# A nanobody against the UPF0125 protein KDG44_14005

An aspartate stood out among the alanines of a short helix in the target, the UPF0125 protein KDG44_14005 from Pseudomonadota. That helix, with its neighboring loops and strands, formed the binding site for a 112-residue nanobody. Structures and outcomes alike were computed, with no assay behind them.

Target sequence: MRIQVELAWSPRAGEVQLLTLTLPQGATIADAIAKAVARGVWDSPPELAPAVWGRARDASHPLRDGDRLELLRPLAADPMEARRRRHRGARQAKK

Starting nanobody: EVQLVESGGGLVQAGGSLRLSCVASGISIGGRTFAWYRQPPGNERDWVATIFSPSTLYADSVKGRFTVSRDNAKNTLYLQMNSLEPEDTATYYCWDVDTEIWGQGTLVTVSS

Predicted complex (target, then binder):
């Protein structure tokens, strides 16, 4: 059984690229990234923050048929958002 | 015909180490994307790691303990597993992303 996942990513500020990926059932975000790399979407694996339907997820997160996977630029480039995330992240992150 | 053959599984005590091998034939492993998966007894297959050309992604549960590498001369992928825990008990598979070919699997049992 195979699933279809739409991959959205921003190679440059102000630009969005879309690609439909066909993956085996039970595939994860890591599998989607691997498929994109194998298809030549990137020269090298991106340092992007994955999200599914706008919610942050880690690479082991399983995908479902019809999911929209977004690879977002790291929020560290947004000073106000990075400050808010640093507060929550500091409670969970090992320092 | 593309084939992947895993080996190196066995019984190991918790805290121990084990290195799995995945030998490829019919394709060259250089520059290709591969993944390691595991299937615990009675459970669904779990993603472990993916090796891209120069970089690797790991599942959080194995990060810092497992390392994937490749030896292009031997056409072989490796999974080095350190600090093994009983929860790591599973049949481990390698998977070629492009062809979607699986190996036959190698059983790793971690005893307390």
């Amino acid at each position: 059984m195979r699933i279809q996942v739409e991959l959205a990513w921003s190679p440059r500020a102000g630009e969005v690229q879309l690609l439909t990926l066909t993956l085996p059932q039970g595939a994860t975000i890591a599998d989607a990234i691997a498929k994109a790399v194998a298809r030549g979407v990137w020269d090298s694996p991106p340092e992007l923050a994955p999200a599914v339907w706008g919610r942050a997820r880690d690479a082991s997160h399983p995908l479902r048929d019809g999911d929209r996977l977004e690879l977002l630029r790291p929020l560290a480039a947004d000073p106000m958002e990075a400050r808010r995330r640093r507060h929550r992240g500091a409670r969970q992150a090992k320092k | 015909e593309v084939q992947l053959v895993e080996s190196g599984g066995g019984l190991v005590q918790a805290g121990g180490s084990l290195r799995l091998s995945c030998v490829a034939s019919g394709i060259s492993i250089g520059g290709r994307t591969f993944a390691w998966y595991r299937q615990p007894p009675g459970n669904e297959r779990d993603w472990v790691a993916t090796i891209f050309s120069p970089s690797t992604l790991y599942a959080d549960s194995v990060k810092g303990r497992f390392t994937v590498s490749r030896d292009n001369a031997k056409n072989t992928l490796y999974l080095q597993m350190n600090s093994l825990e009983p929860e790591d008990t599973a049949t481990y598979y390698c998977w070629d992303v492009d062809t979607e070919i699986w190996g036959q699997g190698t059983l790793v049992t971690v005893s307390s």

Numbering runs sequentially along each chain and follows no antibody scheme. The aspartate, target D31, initially accepted a hydrogen bond from binder Y37. Binder T33, F52 and V97 gathered around target A34, while binder W95 rested on target P24 and binder E100 paired with target R2 and K35. Each trial mutated the best design so far, called the current lead.

## Trial 1: T33Y, V97L and E100W

Three binder side chains were enlarged together. T33 in CDR1 had touched target A34. In CDR3, V97 had lain against target A34 and K35, and E100 had formed salt bridges with R2 and K35. Where these mutations were made, predicted affinity dropped steeply. No reliable pose emerged, so crowding and loss of charge were both plausible causes, and no single mutation could be blamed.

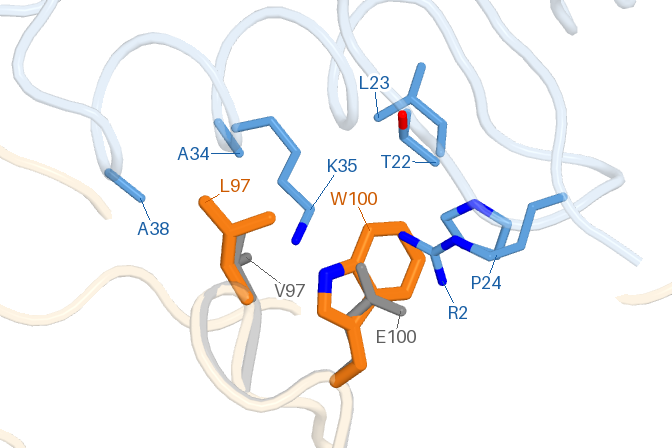
E100W and V97L are laid onto the earlier design's pose, with old side chains gray, new ones orange and target residues, including R2, A34 and K35, blue. The close-ups each come from a single predicted structure, whose polar contacts are dashed; the text counts only contacts that most of the models share.

## Trial 2: F52M

Binder F52 in CDR2, seated on a hydrophobic patch of target I33, A34, V37 and P45, became methionine. The variant was predicted to bind less favorably than the current lead. It could not be placed with confidence, but a flexible, unbranched chain may have paid more to settle on the patch than the rigid ring had.

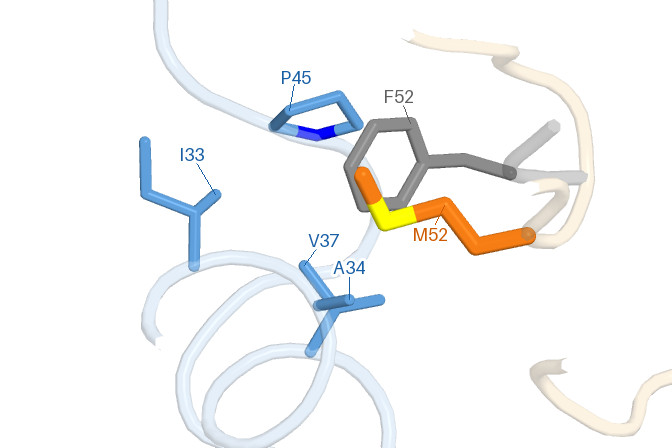
F52M is shown beside target I33, A34, V37 and P45.

## Trial 3: T33P, L57Y and E100D

This trial altered every CDR. Binder T33 had touched target A34, L57 had lacked a steady partner, and E100 had paired with target R2 and K35. Predicted affinity improved, and the triple mutant became the current lead.

P33 kept the contact with target A34, Y57 reached A30 and A59, and D100 retained the salt bridge to R2 alone. Elsewhere, binder E44 and T50 gained hydrogen bonds to target Q25 and D31, respectively, and binder D98 met target A38. Binder W47 left target A30 and A59, while binder D60 no longer lay near the like charge of target D58. The new aromatic packing and eased repulsion may have helped, though the mutations' contributions could not be separated.

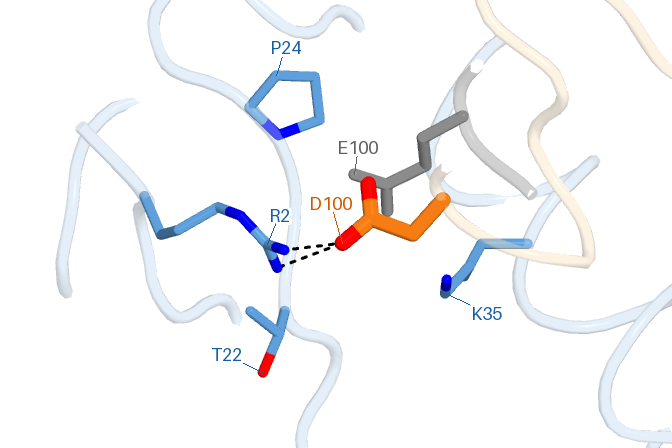
E100D is shown with target R2, T22, P24 and K35.

## Trial 4: F52W

Tryptophan replaced binder F52, which now lay against target I33, A34 and P45. F52W was expected to lower affinity greatly. The variant had no dependable pose; the fused rings were probably too bulky for the space beside the helix.

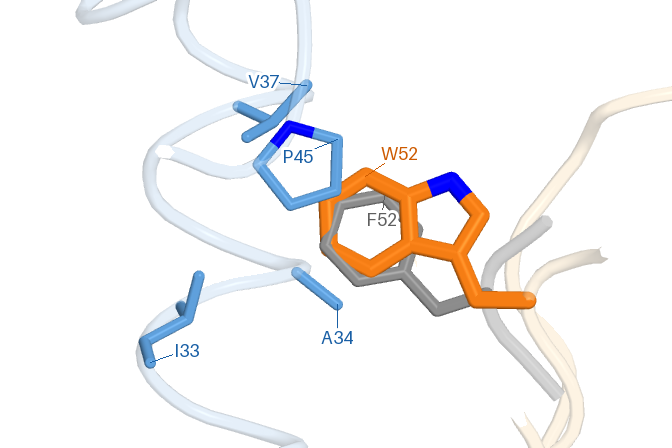
F52W appears against target I33, A34, V37 and P45.

## Trial 5: P33W

Binder P33, in contact with target A34, became tryptophan. For this variant, predicted affinity fell far below that of the current lead. Its contacts could not be established. Packing on an alanine brings a residue close to the target backbone, which likely left little room for an indole.

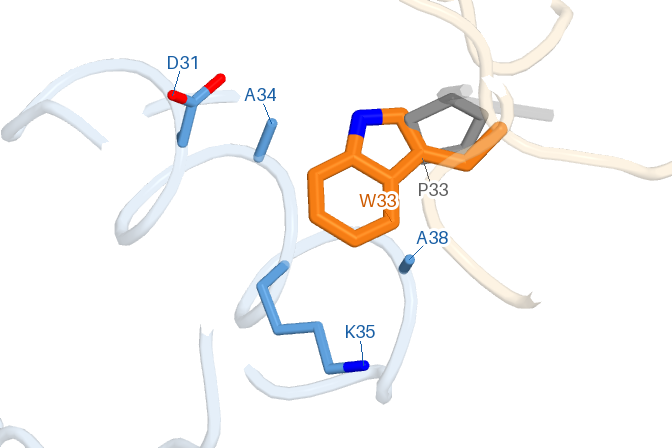
P33W is drawn with target D31, A34, K35 and A38.

## Trial 6: D100L

Leucine replaced binder D100, the salt-bridge partner of target R2. With this mutation, the binder's modelled affinity declined sharply. No trustworthy pose resulted. Leucine branches much as aspartate does but offers arginine neither charge nor hydrogen bonds, so the missing ion pair was a likely cause.

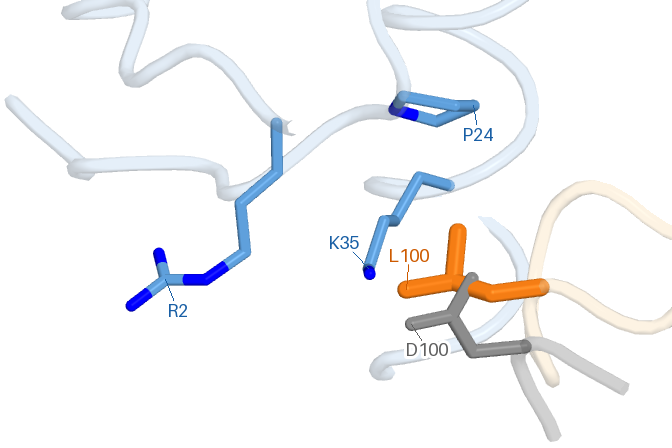
D100L is shown near target R2, P24 and K35.

## Trial 7: D98T

Binder D98 in CDR3, which rested on target A38, became threonine. In the modelled complex, the variant bound about as favorably as the current lead, and the mutation was not carried forward. T98 also rested on A38, suggesting that this contact with a methyl group did not depend on charge.

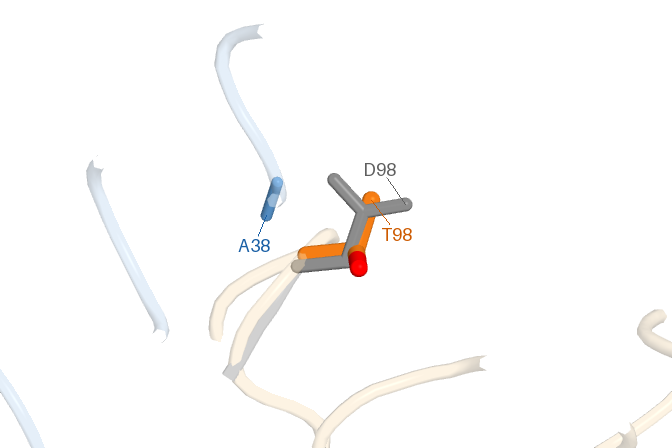
D98T is shown next to target A38.

## Trial 8: T50N, F52I and D100N

Before these mutations, binder T50 hydrogen-bonded to target D31, F52 covered target I33, A34 and P45, and D100 paired with target R2. The computed result was diminished affinity relative to the current lead.

N50 kept the hydrogen bond and touched target A30, and I52 met the same residues as the phenylalanine. N100, however, only grazed R2. The lost salt bridge was the most visible suspect, although this trial did not isolate it.

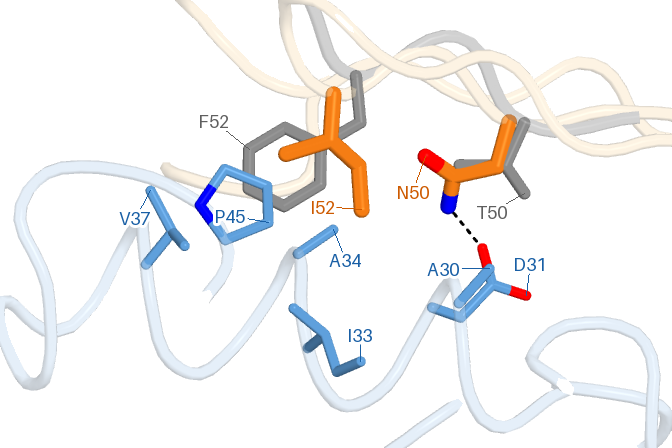
F52I and T50N appear with target A30, D31, I33, A34, V37 and P45.

## Trial 9: P33M

Methionine took the place of binder P33 against target A34. The mutation was expected to weaken binding severely, and it left the pose uncertain. Even a flexible chain may have been too long here, and proline's restraint on the backbone may also have been missed.

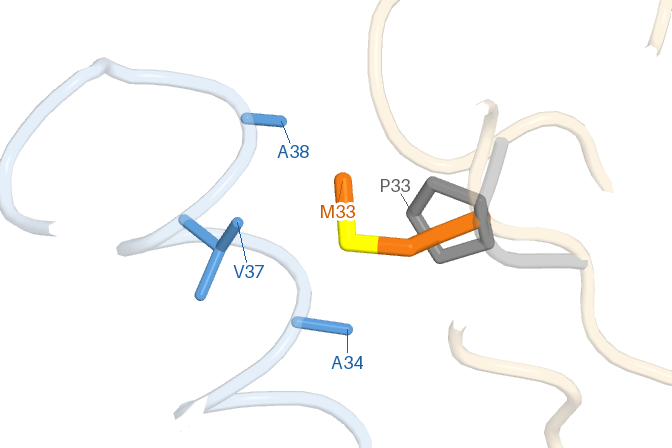
P33M is drawn beside target A34, V37 and A38.

## Trial 10: Y58R, W95D and D100T

Of the binder residues replaced, Y58 had only brushed target S60, W95 had lain on target P24 and D31, and D100 had paired with target R2. For this variant, predicted affinity fell a long way, and no reliable complex formed in the model. W95D exchanged a broad ring for an acid that might repel D31, while D100T removed the charge facing R2. Either could have hurt, as could Y58R.

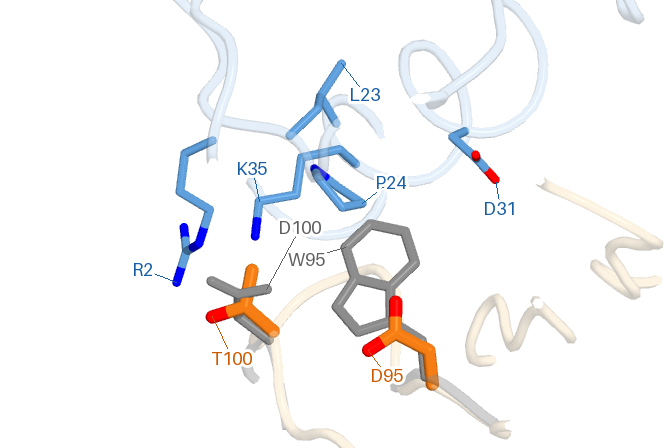
W95D and D100T are laid onto the earlier design's pose near target R2, L23, P24, D31 and K35.

## Trial 11: P33L

Leucine replaced binder P33 at its contact with target A34. Where P33L was made, predicted affinity plunged, and the binder could not be confidently positioned. Aromatic, linear and branched replacements had now fared alike, pointing to a need for small size, proline's backbone geometry, or both.

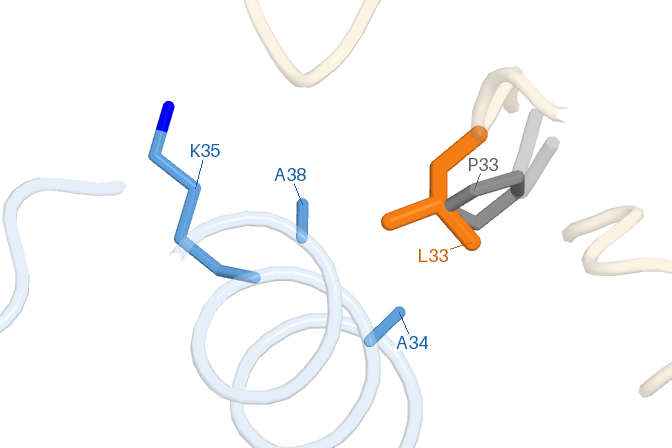
P33L is shown with target A34, K35 and A38.

## Trial 12: Y57N

Binder Y57 in CDR2, which spanned target A30 and A59, became asparagine. The variant was predicted to bind far less favorably than the current lead. Its pose was unresolved, but a short polar amide probably could not cover the alanines as the ring had. This supported a role for Y57 without proving that it caused the gain in trial 3.

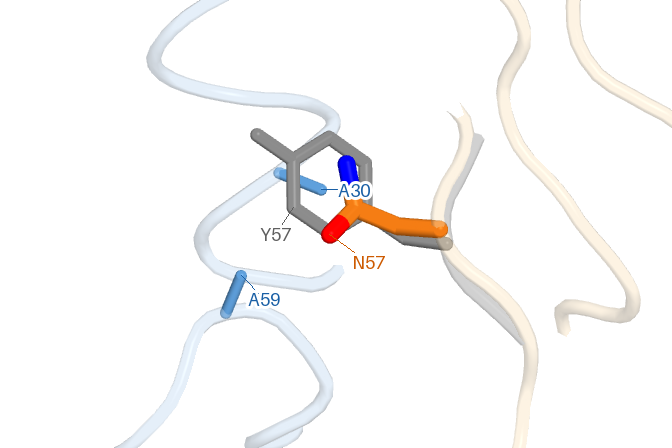
Y57N is drawn with target A30 and A59.

## Trial 13: D100N

Binder D100, paired with target R2, was changed to asparagine, this time alone. The prediction was reduced affinity, so the aspartate stayed.

N100 scarcely reached R2. Binder P33 and W47 gained contacts with target A38 and A30, respectively, while binder D60 again approached the like-charged target D58. Because the amide preserves size while removing charge, the result implicated the salt bridge. Its remaining polarity may explain why it cost less than leucine.

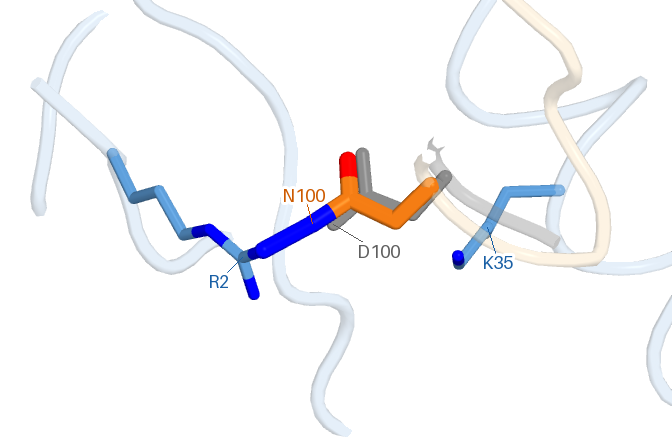
D100N appears near target R2 and K35.

## Trial 14: F52L

Leucine replaced binder F52 on target I33, A34 and P45. F52L was expected to raise affinity, and the variant became the current lead. L52 touched the same residues, so the contacts alone did not explain the gain. A compact, branched chain may have fitted more easily than a ring while staying more ordered than methionine.

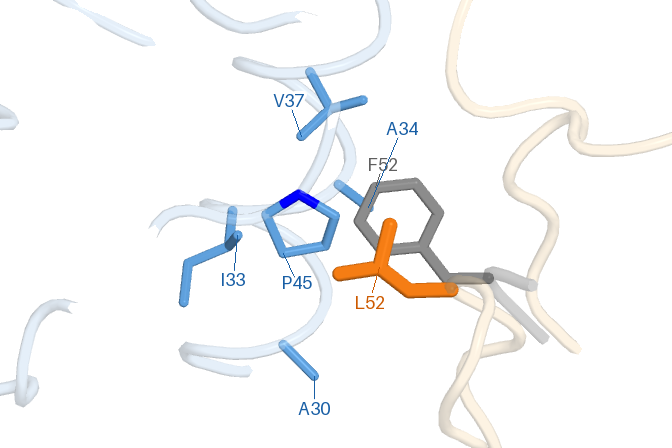
F52L is shown among target A30, I33, A34, V37 and P45.

## Trial 15: V97A

Binder V97, which lay against target A34 and K35 and made a backbone hydrogen bond to K35, was trimmed to alanine. For this variant, modelled affinity fell relative to the current lead. A97 kept the hydrogen bond and the A34 contact but stopped packing against K35. Valine's methyl groups had probably helped by covering the nonpolar part of that lysine.

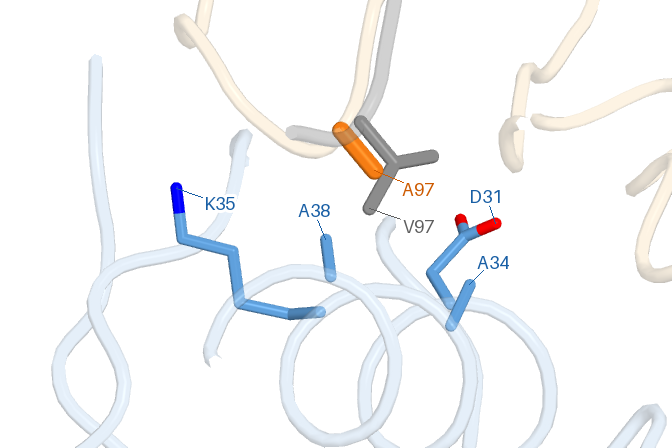
V97A is drawn with target D31, A34, K35 and A38.

## Trial 16: L52V

Binder L52, on target I33, A34 and P45, was shortened to valine. With this mutation, predicted affinity climbed, and the variant became the current lead. V52 kept A34 and P45 and exchanged I33 for V37, while binder P33 gained target A38. The shorter branched chain may have let the neighboring loops settle better along the helix.

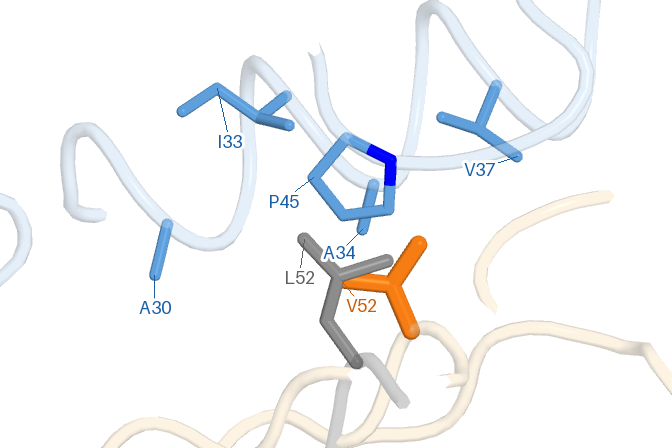
L52V appears beside target A30, I33, A34, V37 and P45.

## Trial 17: V97W

Tryptophan replaced binder V97 against target A34 and K35. In the computed complex, the variant bound much less favorably than the current lead.

W97 kept those contacts and the backbone hydrogen bond, and it added target L23, P24 and D31. Binder D100 also gained a salt bridge to target K35. However, binder W95 lost target D31, and binder D98 lost target A38. The indole may have made its new contacts by displacing neighbors that were already well placed.

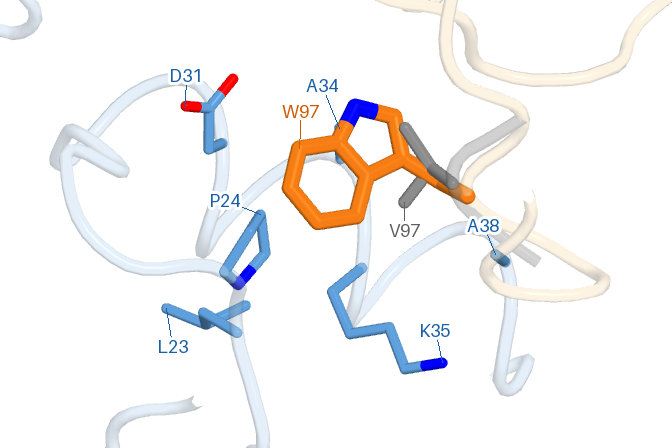
V97W is shown with target L23, P24, D31, A34, K35 and A38.

## Trial 18: S55G

Binder S55 in CDR2, which only skimmed target P45, became glycine. S55G was expected to lower affinity and was not kept. G55 had no persistent target contact. Losing so faint a touch hardly explained the result, though glycine may have loosened the loop carrying V52 and Y57.

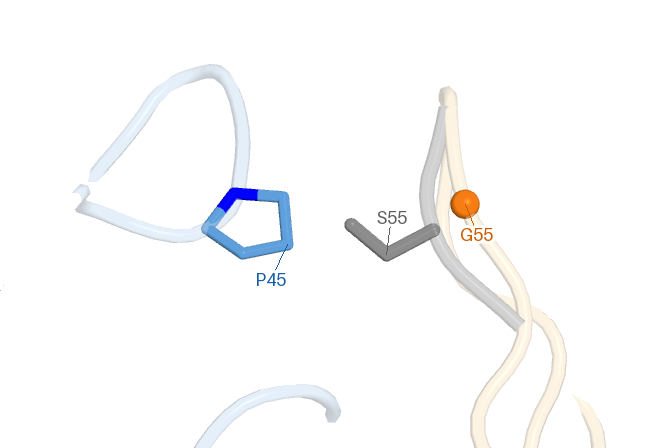
S55G is drawn near target P45.

## The final design

The best design came from trial 16. It carried T33P, F52V, L57Y and E100D, had a confidently modelled interface, and was predicted to bind far better than the starting nanobody.

Final sequence: EVQLVESGGGLVQAGGSLRLSCVASGISIGGRPFAWYRQPPGNERDWVATIVSPSTYYADSVKGRFTVSRDNAKNTLYLQMNSLEPEDTATYYCWDVDTDIWGQGTLVTVSS

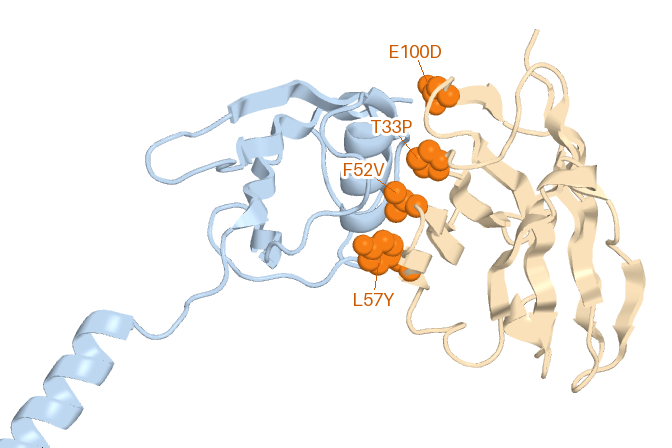
The whole final complex is shown with the target pale blue, the binder pale orange and the side chains that differ from the start as orange spheres.

## What this target wants from a binder

The predictions favored compact nonpolar side chains around target A34: proline at binder position 33 and valines at 52 and 97. At 52, valine surpassed leucine, which surpassed phenylalanine. At 97, alanine appeared too small and tryptophan too large.

Aromatic residues suited the flanks, with binder Y57 over target A30 and A59, W47 on target T28 and S60, and W95 and W102 on target P24. Of these, only Y57 was tested alone. The favored design also gave target R2 a carboxylate partner in binder D100, and target D31 hydrogen bonds from binder Y37, W47 and T50. Binder position 98 accepted either aspartate or threonine.

The predictions argued against bulky residues at binder position 33, tryptophan or methionine at 52, glycine at 55, a short amide at 57 and loss of the negative charge at 100. Against this alanine-rich helix, they favored a close fit over a larger side chain.